The starting design was an 82-residue helical minibinder, modelled lying across the strands of a bacterial YjbQ family protein.

Target sequence: MFKEITFRTSSREEAVDITDQVQAAIAEAGVDEGFVFIYVPHSTAAVSIHARLEQGEAPRLERMLNTAYPDQDAPHTTKAAFVAPTEVGIVKDGRMLLGEDQRIYFYEFAGPAERKVYLYIGS

Starting binder sequence: SELERLLRRLFRIAEEEGPEAFEEAAKIAKQVMAAAVEGNDERRDRVIEANRDKLTPEDIELLRNFKDAGPSYLAEALRALQ

Computed backbone of the complex, before any changes:
Amino acid sequence: MFKEITFRTSSREEAVDITDQVQAAIAEAGVDEGFVFIYVPHSTAAVSIHARLEQGEAPRLERMLNTAYPDQDAPHTTKAAFVAPTEVGIVKDGRMLLGEDQRIYFYEFAGPAERKVYLYIGS
Amino acid sequence: SELERLLRRLFRIAEEEGPEAFEEAAKIAKQVMAAAVEGNDERRDRVIEANRDKLTPEDIELLRNFKDAGPSYLAEALRALQ
């Protein structure tokens, strides 16, 4: 089942927790056991699964990018490519399996912008 | 489609071998899909070679079909699955 999530980002760079929207889409799809595929169709945005960020916390990913590109401006397309355009998960009991403190983050690198995320949910 | 075959293969790995095997296989698959979105077949081939000991010949053939795709490839593949 194909689903689309849309939202507007409010900053040039930001991480948006989309976990609840993804889980709601899976519940709506009615897939009890299967897979979820998440695709960010933007060259300036990305998706990653990691521990919940506290308010104002810089993601570990930002530190990694600064290490990888210490002597040059990292263009927003480079930052997006370093993260990833896709995520994949197991669906069990009608929801994506995540580790206890794991959330699904959409990364914006060239906002503010209207953004979309594609989901494919199947079995 | 190659995308659907890959996703079903990952799900079969999860069913047969468990979530840890799924996560390892998914990591490789995501790197190949990222290379495909980039249109970078050389990167795809390097990912396959670096992980050859974890891949069956059938897996390698499937991953090699993710080639020269560009940013619209996955979006078009997903729309074809509707």
């Amino acid at each position: 089942m194909f689903k689309e999530i849309t939202f507007r980002t409010s900053s040039r760079e930001e991480a948006v927790d989309i976990t609840d929207q993804v889980q709601a889409a899976i519940a709506e799809a009615g897939v009890d056991e299967g897979f979820v595929f998440i695709y960010v169709p933007h060259s300036t945005a990305a998706v990653s699964i990691h521990a919940r960020l506290e308010q104002g916390e810089a993601p570990r990913l930002e530190r990694m990018l600064n290490t990888a590109y210490p002597d040059q401006d990292a263009p927003h397309t480079t930052k997006a490519a370093f993260v990833a355009p896709t995520e994949v998960g197991i669906v069990k009991d009608g929801r994506m399996l995540l580790g206890e403190d794991q959330r699904i983050y959409f990364y914006e690198f060239a906002g503010p912008a209207e953004r979309k995320v594609y989901l494919y949910i199947g079995s | 489609s190659e995308l659907e075959r890959l996703l079903r293969r990952l799900f079969r790995i999860a069913e047969e071998e468990g979530p840890e095997a799924f996560e390892e296989a998914a990591k490789i698959a995501k790197q190949v899909m990222a290379a495909a979105v980039e249109g970078n077949d050389e990167r795809r081939d390097r990912v396959i070679e670096a992980n050859r000991d974890k891949l069956t010949p059938e897996d390698i053939e499937l991953l090699r079909n993710f080639k020269d795709a560009g940013p619209s490839y996955l979006a078009e593949a997903l729309r074809a699955l509707q």

On binder helix 1, Leu3, Leu7, Leu10, Phe11 and Ala14 covered a hydrophobic surface that included target Phe35, Phe37, Val88, Ile90 and Tyr120. Helix 2 ran along target Pro85 to Ile90, with binder Lys30 forming a salt bridge to target Glu87. Binder Leu74 and Leu78, on helix 5, rested against target Tyr39.

All structures and binding effects described here were computed, and none was measured. Each design made replacements in the best binder up to that point, called the parent sequence.

## Design 1: Phe22 to Trp

Binder Phe22, which lay on helix 2 against target Val88, Gly89 and Ile90, was changed to Trp. Predicted binding was reduced. The indole reached the same residues, so its extra bulk may have been harder to accommodate while bringing no new partner.

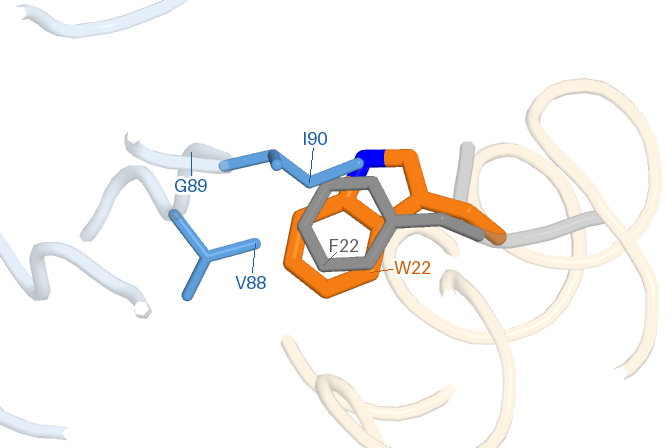
Phe22 to Trp, with the old side chain gray, the new one orange, and target Val88, Gly89 and Ile90 blue. Throughout, dashed lines are the polar contacts of just the one model drawn; the discussion ignores those that don't recur across predictions.

## Design 2: Lys30 to Glu, Ala75 to Val

Glu replaced binder Lys30, the partner of target Glu87, and Val replaced Ala75, which grazed target Tyr39 and Tyr118 from helix 5. The calculation strongly disfavored the pair and gave no reliable pose. Turning a salt bridge into two facing acids was the likely cause, although Val75 could have contributed.

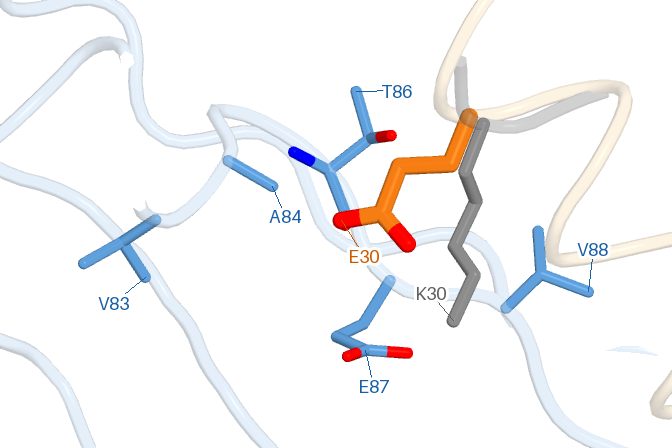
Lys30 to Glu, overlaid on the parent pose near target Thr86, Glu87 and Val88.

## Design 3: Phe11 to Val, Met33 to Phe

Binder Phe11, touching target Glu33, Gly34, Phe35 and Ser123, became Val. Binder Met33, against target Phe37 and Thr86, became Phe. Predicted binding improved, and this design became the parent sequence.

Val11 kept target Gly34 and Phe35 and gained Ile90, while binder Phe33 kept the methionine's partners. Binder Glu4 also gained contact and a hydrogen bond with target Tyr120. A smaller residue 11 may have let helix 1 settle, and an aromatic ring may have suited target Phe37, but the effects were not separated.

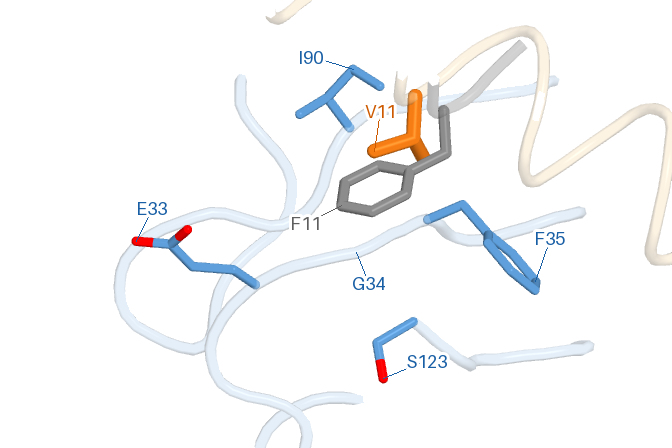
Phe11 to Val beside target Glu33, Gly34, Phe35, Ile90 and Ser123.

## Design 4: Val37 to Trp

On helix 2, binder Val37 sat against target Tyr39 and Pro85 and was replaced by Trp. This was predicted to weaken binding greatly. The binder could not be placed with confidence, perhaps because the indole was too large for a space that held valine.

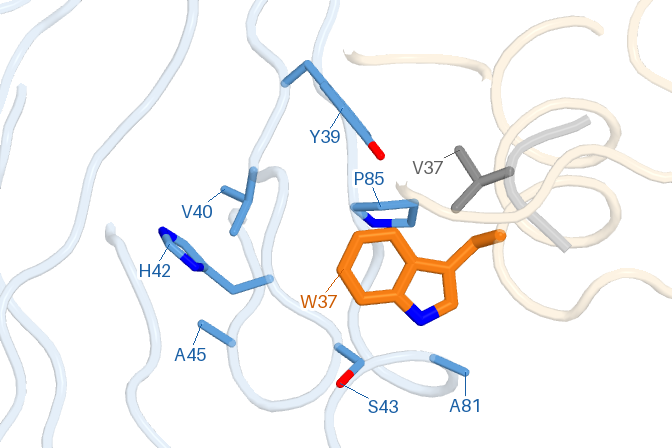
Val37 to Trp among target residues including Tyr39, His42, Ser43 and Pro85.

## Design 5: Leu7 to Arg

Arg took the place of binder Leu7, which nestled among target Phe35, Phe37, Val88 and Tyr120. Predicted binding fell sharply, and no dependable pose emerged. Burying a charge in this largely nonpolar patch probably cost hydration that nothing nearby could repay.

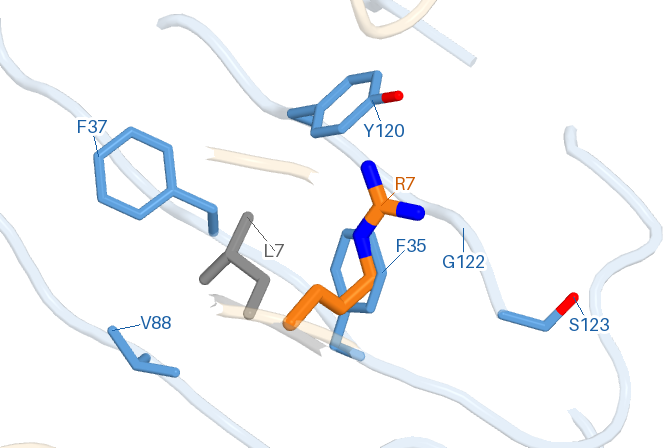
Leu7 to Arg, overlaid on the parent pose near target Phe35, Phe37, Val88 and Tyr120.

## Design 6: Glu4 to Tyr, Ala77 to Met

Binder Glu4, hydrogen-bonded to target Tyr120, became Tyr, and Ala77, on helix 5 with no lasting target contact, became Met. The calculation favored the pair, and both were carried forward.

Tyr4 lay against target Phe35 and hydrogen-bonded to the backbone of target Ser123. Binder Arg8 lost its own bond to that backbone but settled against both residues. Binder Leu3 gained target Tyr120, and binder Val11 left target Gly34. Met77 still had no steady partner, which suggested that the gain came from helix 1, though neither replacement was tried alone.

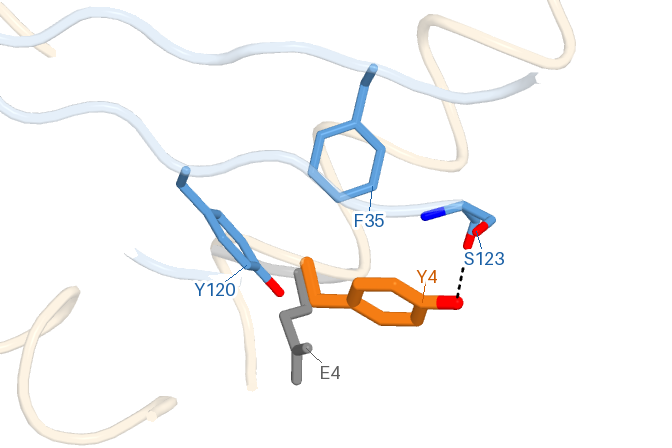
Glu4 to Tyr with target Phe35, Tyr120 and Ser123.

## Design 7: Ala26 to Lys

Binder Ala26, on helix 2, only brushed target Val88 and was changed to Lys. The replacement was predicted to strengthen binding and joined the parent sequence. Lys26 formed a salt bridge with target Glu87, lay along target Val88 and hydrogen-bonded to its backbone. The long chain and terminal amine apparently reached partners that alanine could not.

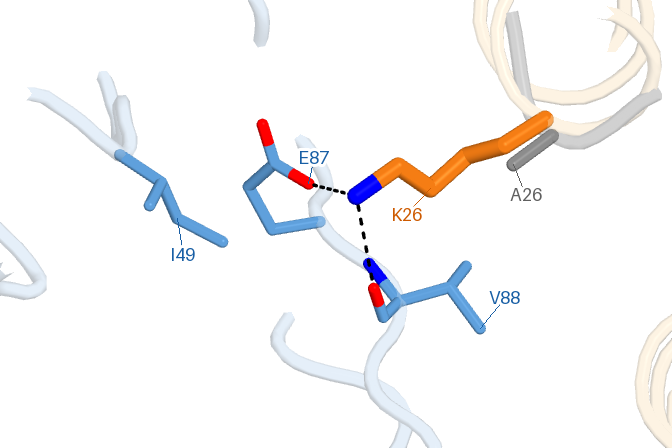
Ala26 to Lys with target Ile49, Glu87 and Val88.

## Design 8: Phe33 to Tyr, Val37 to Glu

Binder Phe33, against target Phe37 and Thr86, became Tyr, and binder Val37, against target Pro85, became Glu. Predicted binding was much reduced, with no trustworthy pose. Both replacements put polar groups where nonpolar side chains had met the target, and either could have been responsible.

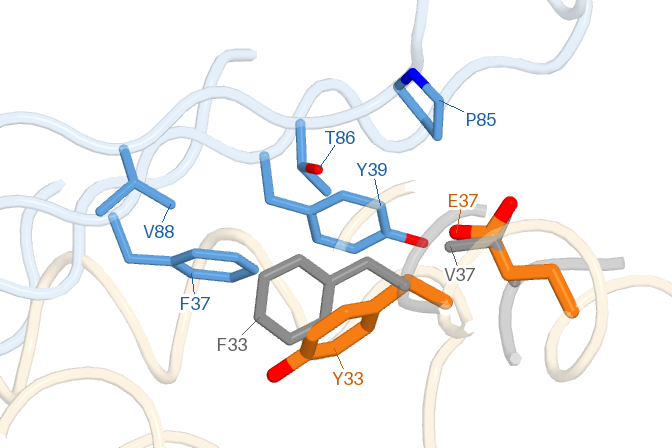
Phe33 to Tyr and Val37 to Glu, overlaid on the parent pose near target Phe37, Tyr39, Pro85 and Thr86.

## Design 9: Tyr4 to Glu, Lys30 to Leu

Binder Tyr4, which met target Phe35 and the Ser123 backbone, returned to Glu, while binder Lys30, paired with target Glu87, became Leu. The design was heavily disfavored by the calculation, and its placement was uncertain. Losing the aromatic contact, the salt bridge or both may have explained this.

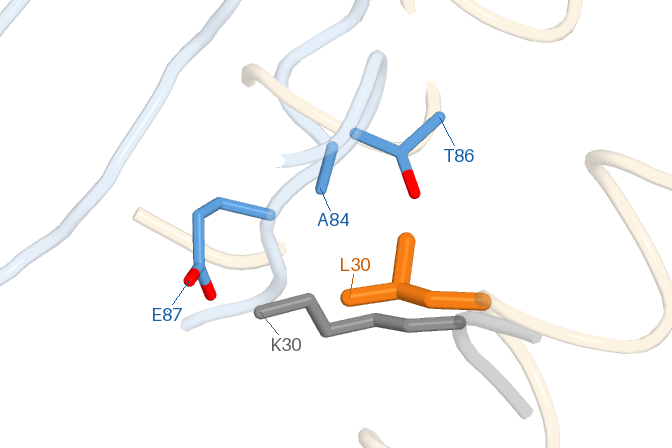
Lys30 to Leu, overlaid on the parent pose near target Ala84, Thr86 and Glu87.

## Design 10: Leu7 to Asp, Leu74 to Phe

Asp replaced binder Leu7 amid target Phe35, Phe37, Val88 and Tyr120, and Phe replaced binder Leu74 beside target Tyr39. A large loss of binding was predicted, without a reliable pose. As with Arg, a buried charge at position 7 was the likely problem, but the effect of Phe74 remained unknown.

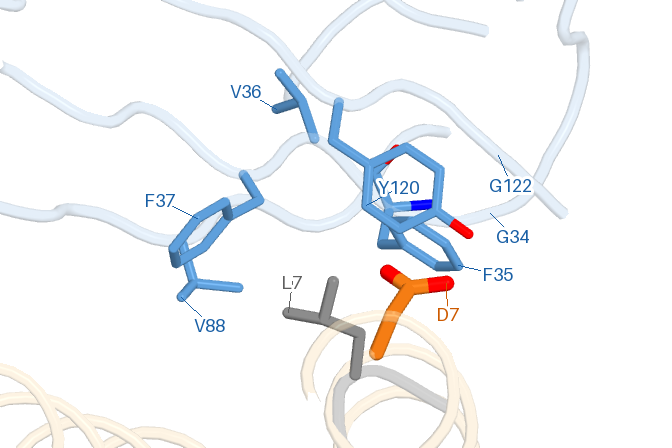
Leu7 to Asp, overlaid on the parent pose near target Phe35, Phe37, Val88 and Tyr120.

## Design 11: Arg79 to Leu

Binder Arg79, on helix 5, had no persistent target contact and was changed to Leu. Predicted binding was essentially unchanged, and the parent sequence was kept. Leu79 only skimmed target Phe2, probably too lightly to matter.

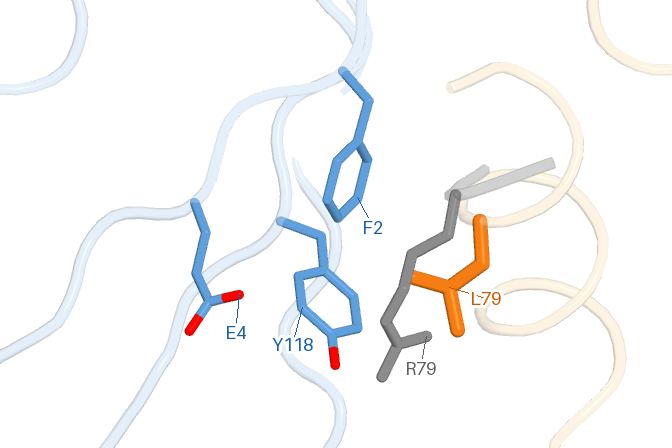
Arg79 to Leu with target Phe2, Glu4 and Tyr118.

## Design 12: Lys30 to Glu, Ala75 to Thr

Binder Lys30, salt-bridged to target Glu87, became Glu, and Ala75, by now without a steady target contact, became Thr. The pair was predicted to weaken binding severely.

The binder shifted, leaving Glu30 in faint contact with target Phe82 and Thr75 without a stable partner. Repulsion from target Glu87 plausibly drove the move. Binder Glu15 no longer sat near the like charge of target Glu33, but any relief was evidently insufficient.

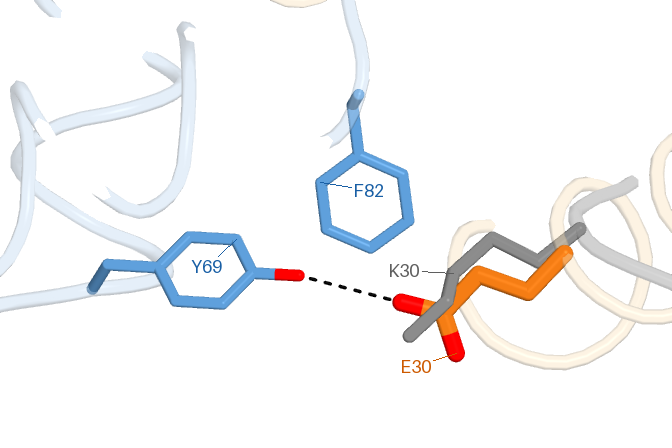
Lys30 to Glu near target Tyr69 and Phe82, with the parent binder overlaid on the new pose.

## Design 13: Val11 to Leu, Val37 to Phe

Binder Val11, between target Phe35 and Ile90, became Leu, and binder Val37, on target Pro85, became Phe. The calculation disfavored this design.

Leu11 kept target Ile90 but traded Phe35 for Gly34. The new ring at binder position 37 touched target Tyr39, Ser43 and Pro85, and binder Glu15 moved away from target Glu33. Despite these apparent gains, one or both larger side chains may have fitted less comfortably.

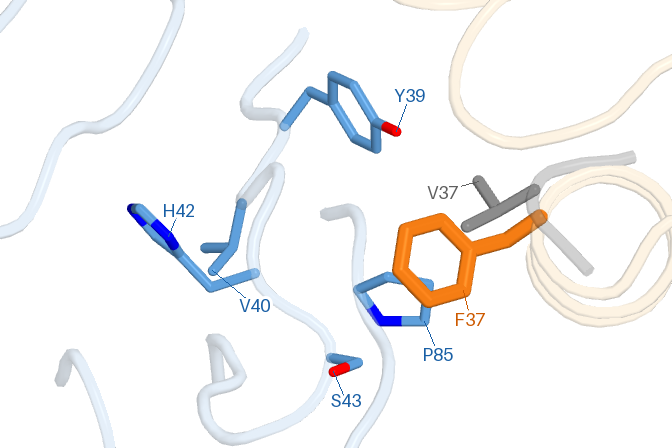
Val37 to Phe among target residues including Tyr39, Ser43 and Pro85.

## Design 14: Tyr4 to Phe, Lys26 to Met

Phe replaced binder Tyr4, which touched target Phe35 and bonded to the Ser123 backbone. Met replaced binder Lys26, which engaged target Glu87 and Val88. Predicted binding dropped steeply, and the pose was unresolved. Both replacements roughly preserved size while removing a polar tip, suggesting that the hydroxyl, the amine or both mattered.

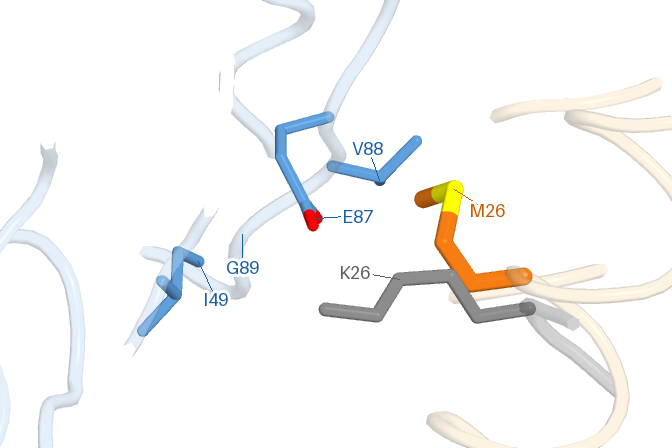
Lys26 to Met, overlaid on the parent pose near target Ile49, Glu87, Val88 and Gly89.

## Design 15: Tyr4 to Asp, Lys30 to Leu

Binder Tyr4, beside target Phe35 and Ser123, was changed to Asp, and binder Lys30, beside target Glu87, to Leu. The calculation strongly disfavored the combination and found no convincing pose. Asp probably could not stand in for the aromatic ring, nor Leu for the positive charge, but their shares of the loss were unclear.

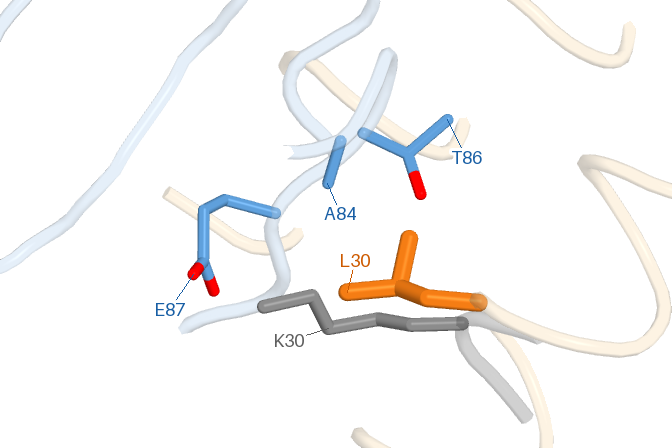
Lys30 to Leu, superimposed on the parent pose beside target Ala84, Thr86 and Glu87.

## Design 16: Leu3 to Phe

Near the start of helix 1, binder Leu3 touched target Phe37 and Tyr120 and became Phe. This was predicted to weaken binding. The ring met the same two residues, so the contacts did not explain the loss.

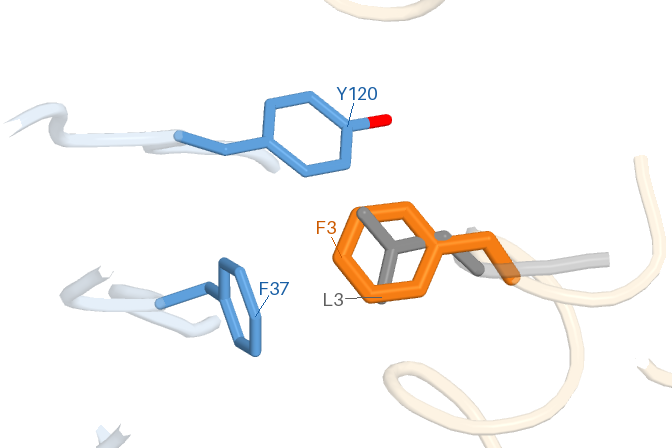
Leu3 to Phe with target Phe37 and Tyr120.

## Design 17: Gln82 to Ala

The binder's terminal Gln82, which had no steady target contact in the parent sequence, was shortened to Ala. Predicted binding stayed about level, and the replacement was not kept. Ala82 also lacked a lasting partner, consistent with a terminus that contributed little.

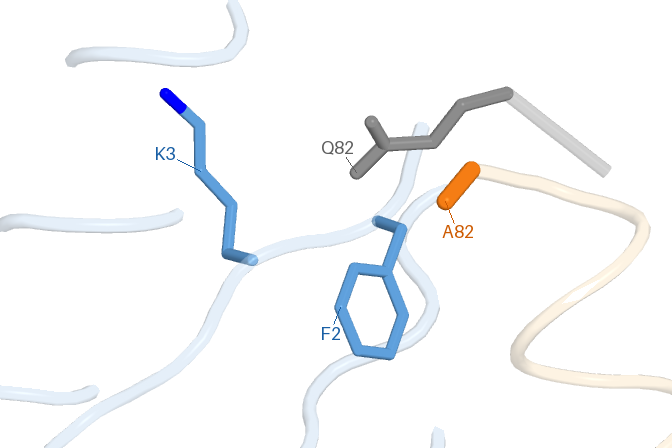
Gln82 to Ala with target Phe2 and Lys3.

## Design 18: Val11 to Asn, Gln82 to Val

Asn replaced binder Val11, against target Phe35 and Ile90, and Val replaced the unengaged Gln82. Predicted binding was reduced.

Asn11 touched target Gly34 and Ile90, Val82 reached target Phe2, and binder Arg8 lost target Phe35 and Ser123. Like Leu before it, Asn at position 11 gave up target Phe35, which may have been the shared weakness, although neither was tried alone.

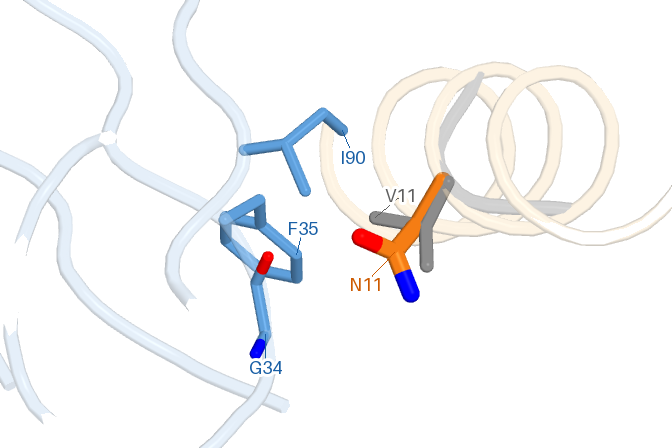
Val11 to Asn with target Gly34, Phe35 and Ile90.

## Design 19: Lys30 to Leu, Glu61 to Asp

Binder Lys30, paired with target Glu87, became Leu, and Glu61, on helix 4 with no regular target contact, became Asp. Predicted binding was greatly reduced, and no secure pose was found. Since the change at position 61 was conservative, the missing salt bridge was the likelier cause.

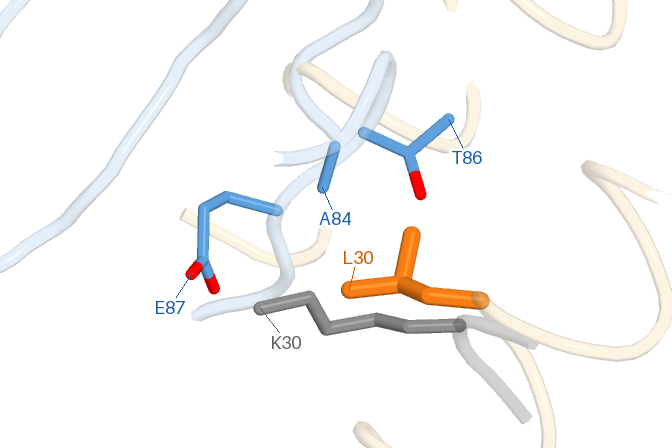
Lys30 to Leu, placed on the parent pose with target Ala84, Thr86 and Glu87.

## The best design and the target's preferences

Design 7 was the best overall, with a confidently modelled interface and predicted binding far above that of the start. It carried Glu4 to Tyr, Phe11 to Val, Ala26 to Lys, Met33 to Phe and Ala77 to Met.

Final binder sequence: SELYRLLRRLVRIAEEEGPEAFEEAKKIAKQVFAAAVEGNDERRDRVIEANRDKLTPEDIELLRNFKDAGPSYLAEMLRALQ

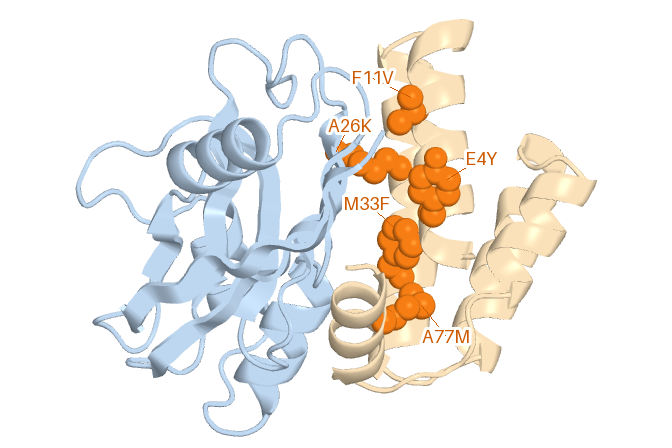
The whole final complex, with the target pale blue, the binder pale orange, and side chains that differ from the start as orange spheres.

The predictions favored a closely fitted nonpolar face over target Phe35, Phe37, Val88, Ile90 and Tyr120. Binder Leu7 sat at its center, supported by Leu3, Leu10, Val11, Ala14, Phe22 and Phe33. Compact binder Ala34 and Val37 covered target Pro85, and binder Leu74 and Leu78 covered target Tyr39.

Around that face, they favored lysines at binder positions 26 and 30, both paired with target Glu87, with Lys26 also bonding to the target Val88 backbone. Tyr at binder position 4 offered a ring for target Phe35 and a hydroxyl for the Ser123 backbone. Every design that removed Tyr4, Lys26 or Lys30 had much weaker predicted binding, though each carried two replacements.

The calculations argued against a charge at binder position 7, an acid or Leu at 30, and larger aromatic rings at 3, 22 and 37. On paired evidence alone, they also discouraged Leu or Asn at 11 and added polarity at 33 and 37. Single replacements at 79 and 82 made little difference, and the clearest predicted preferences lay on helices 1 and 2.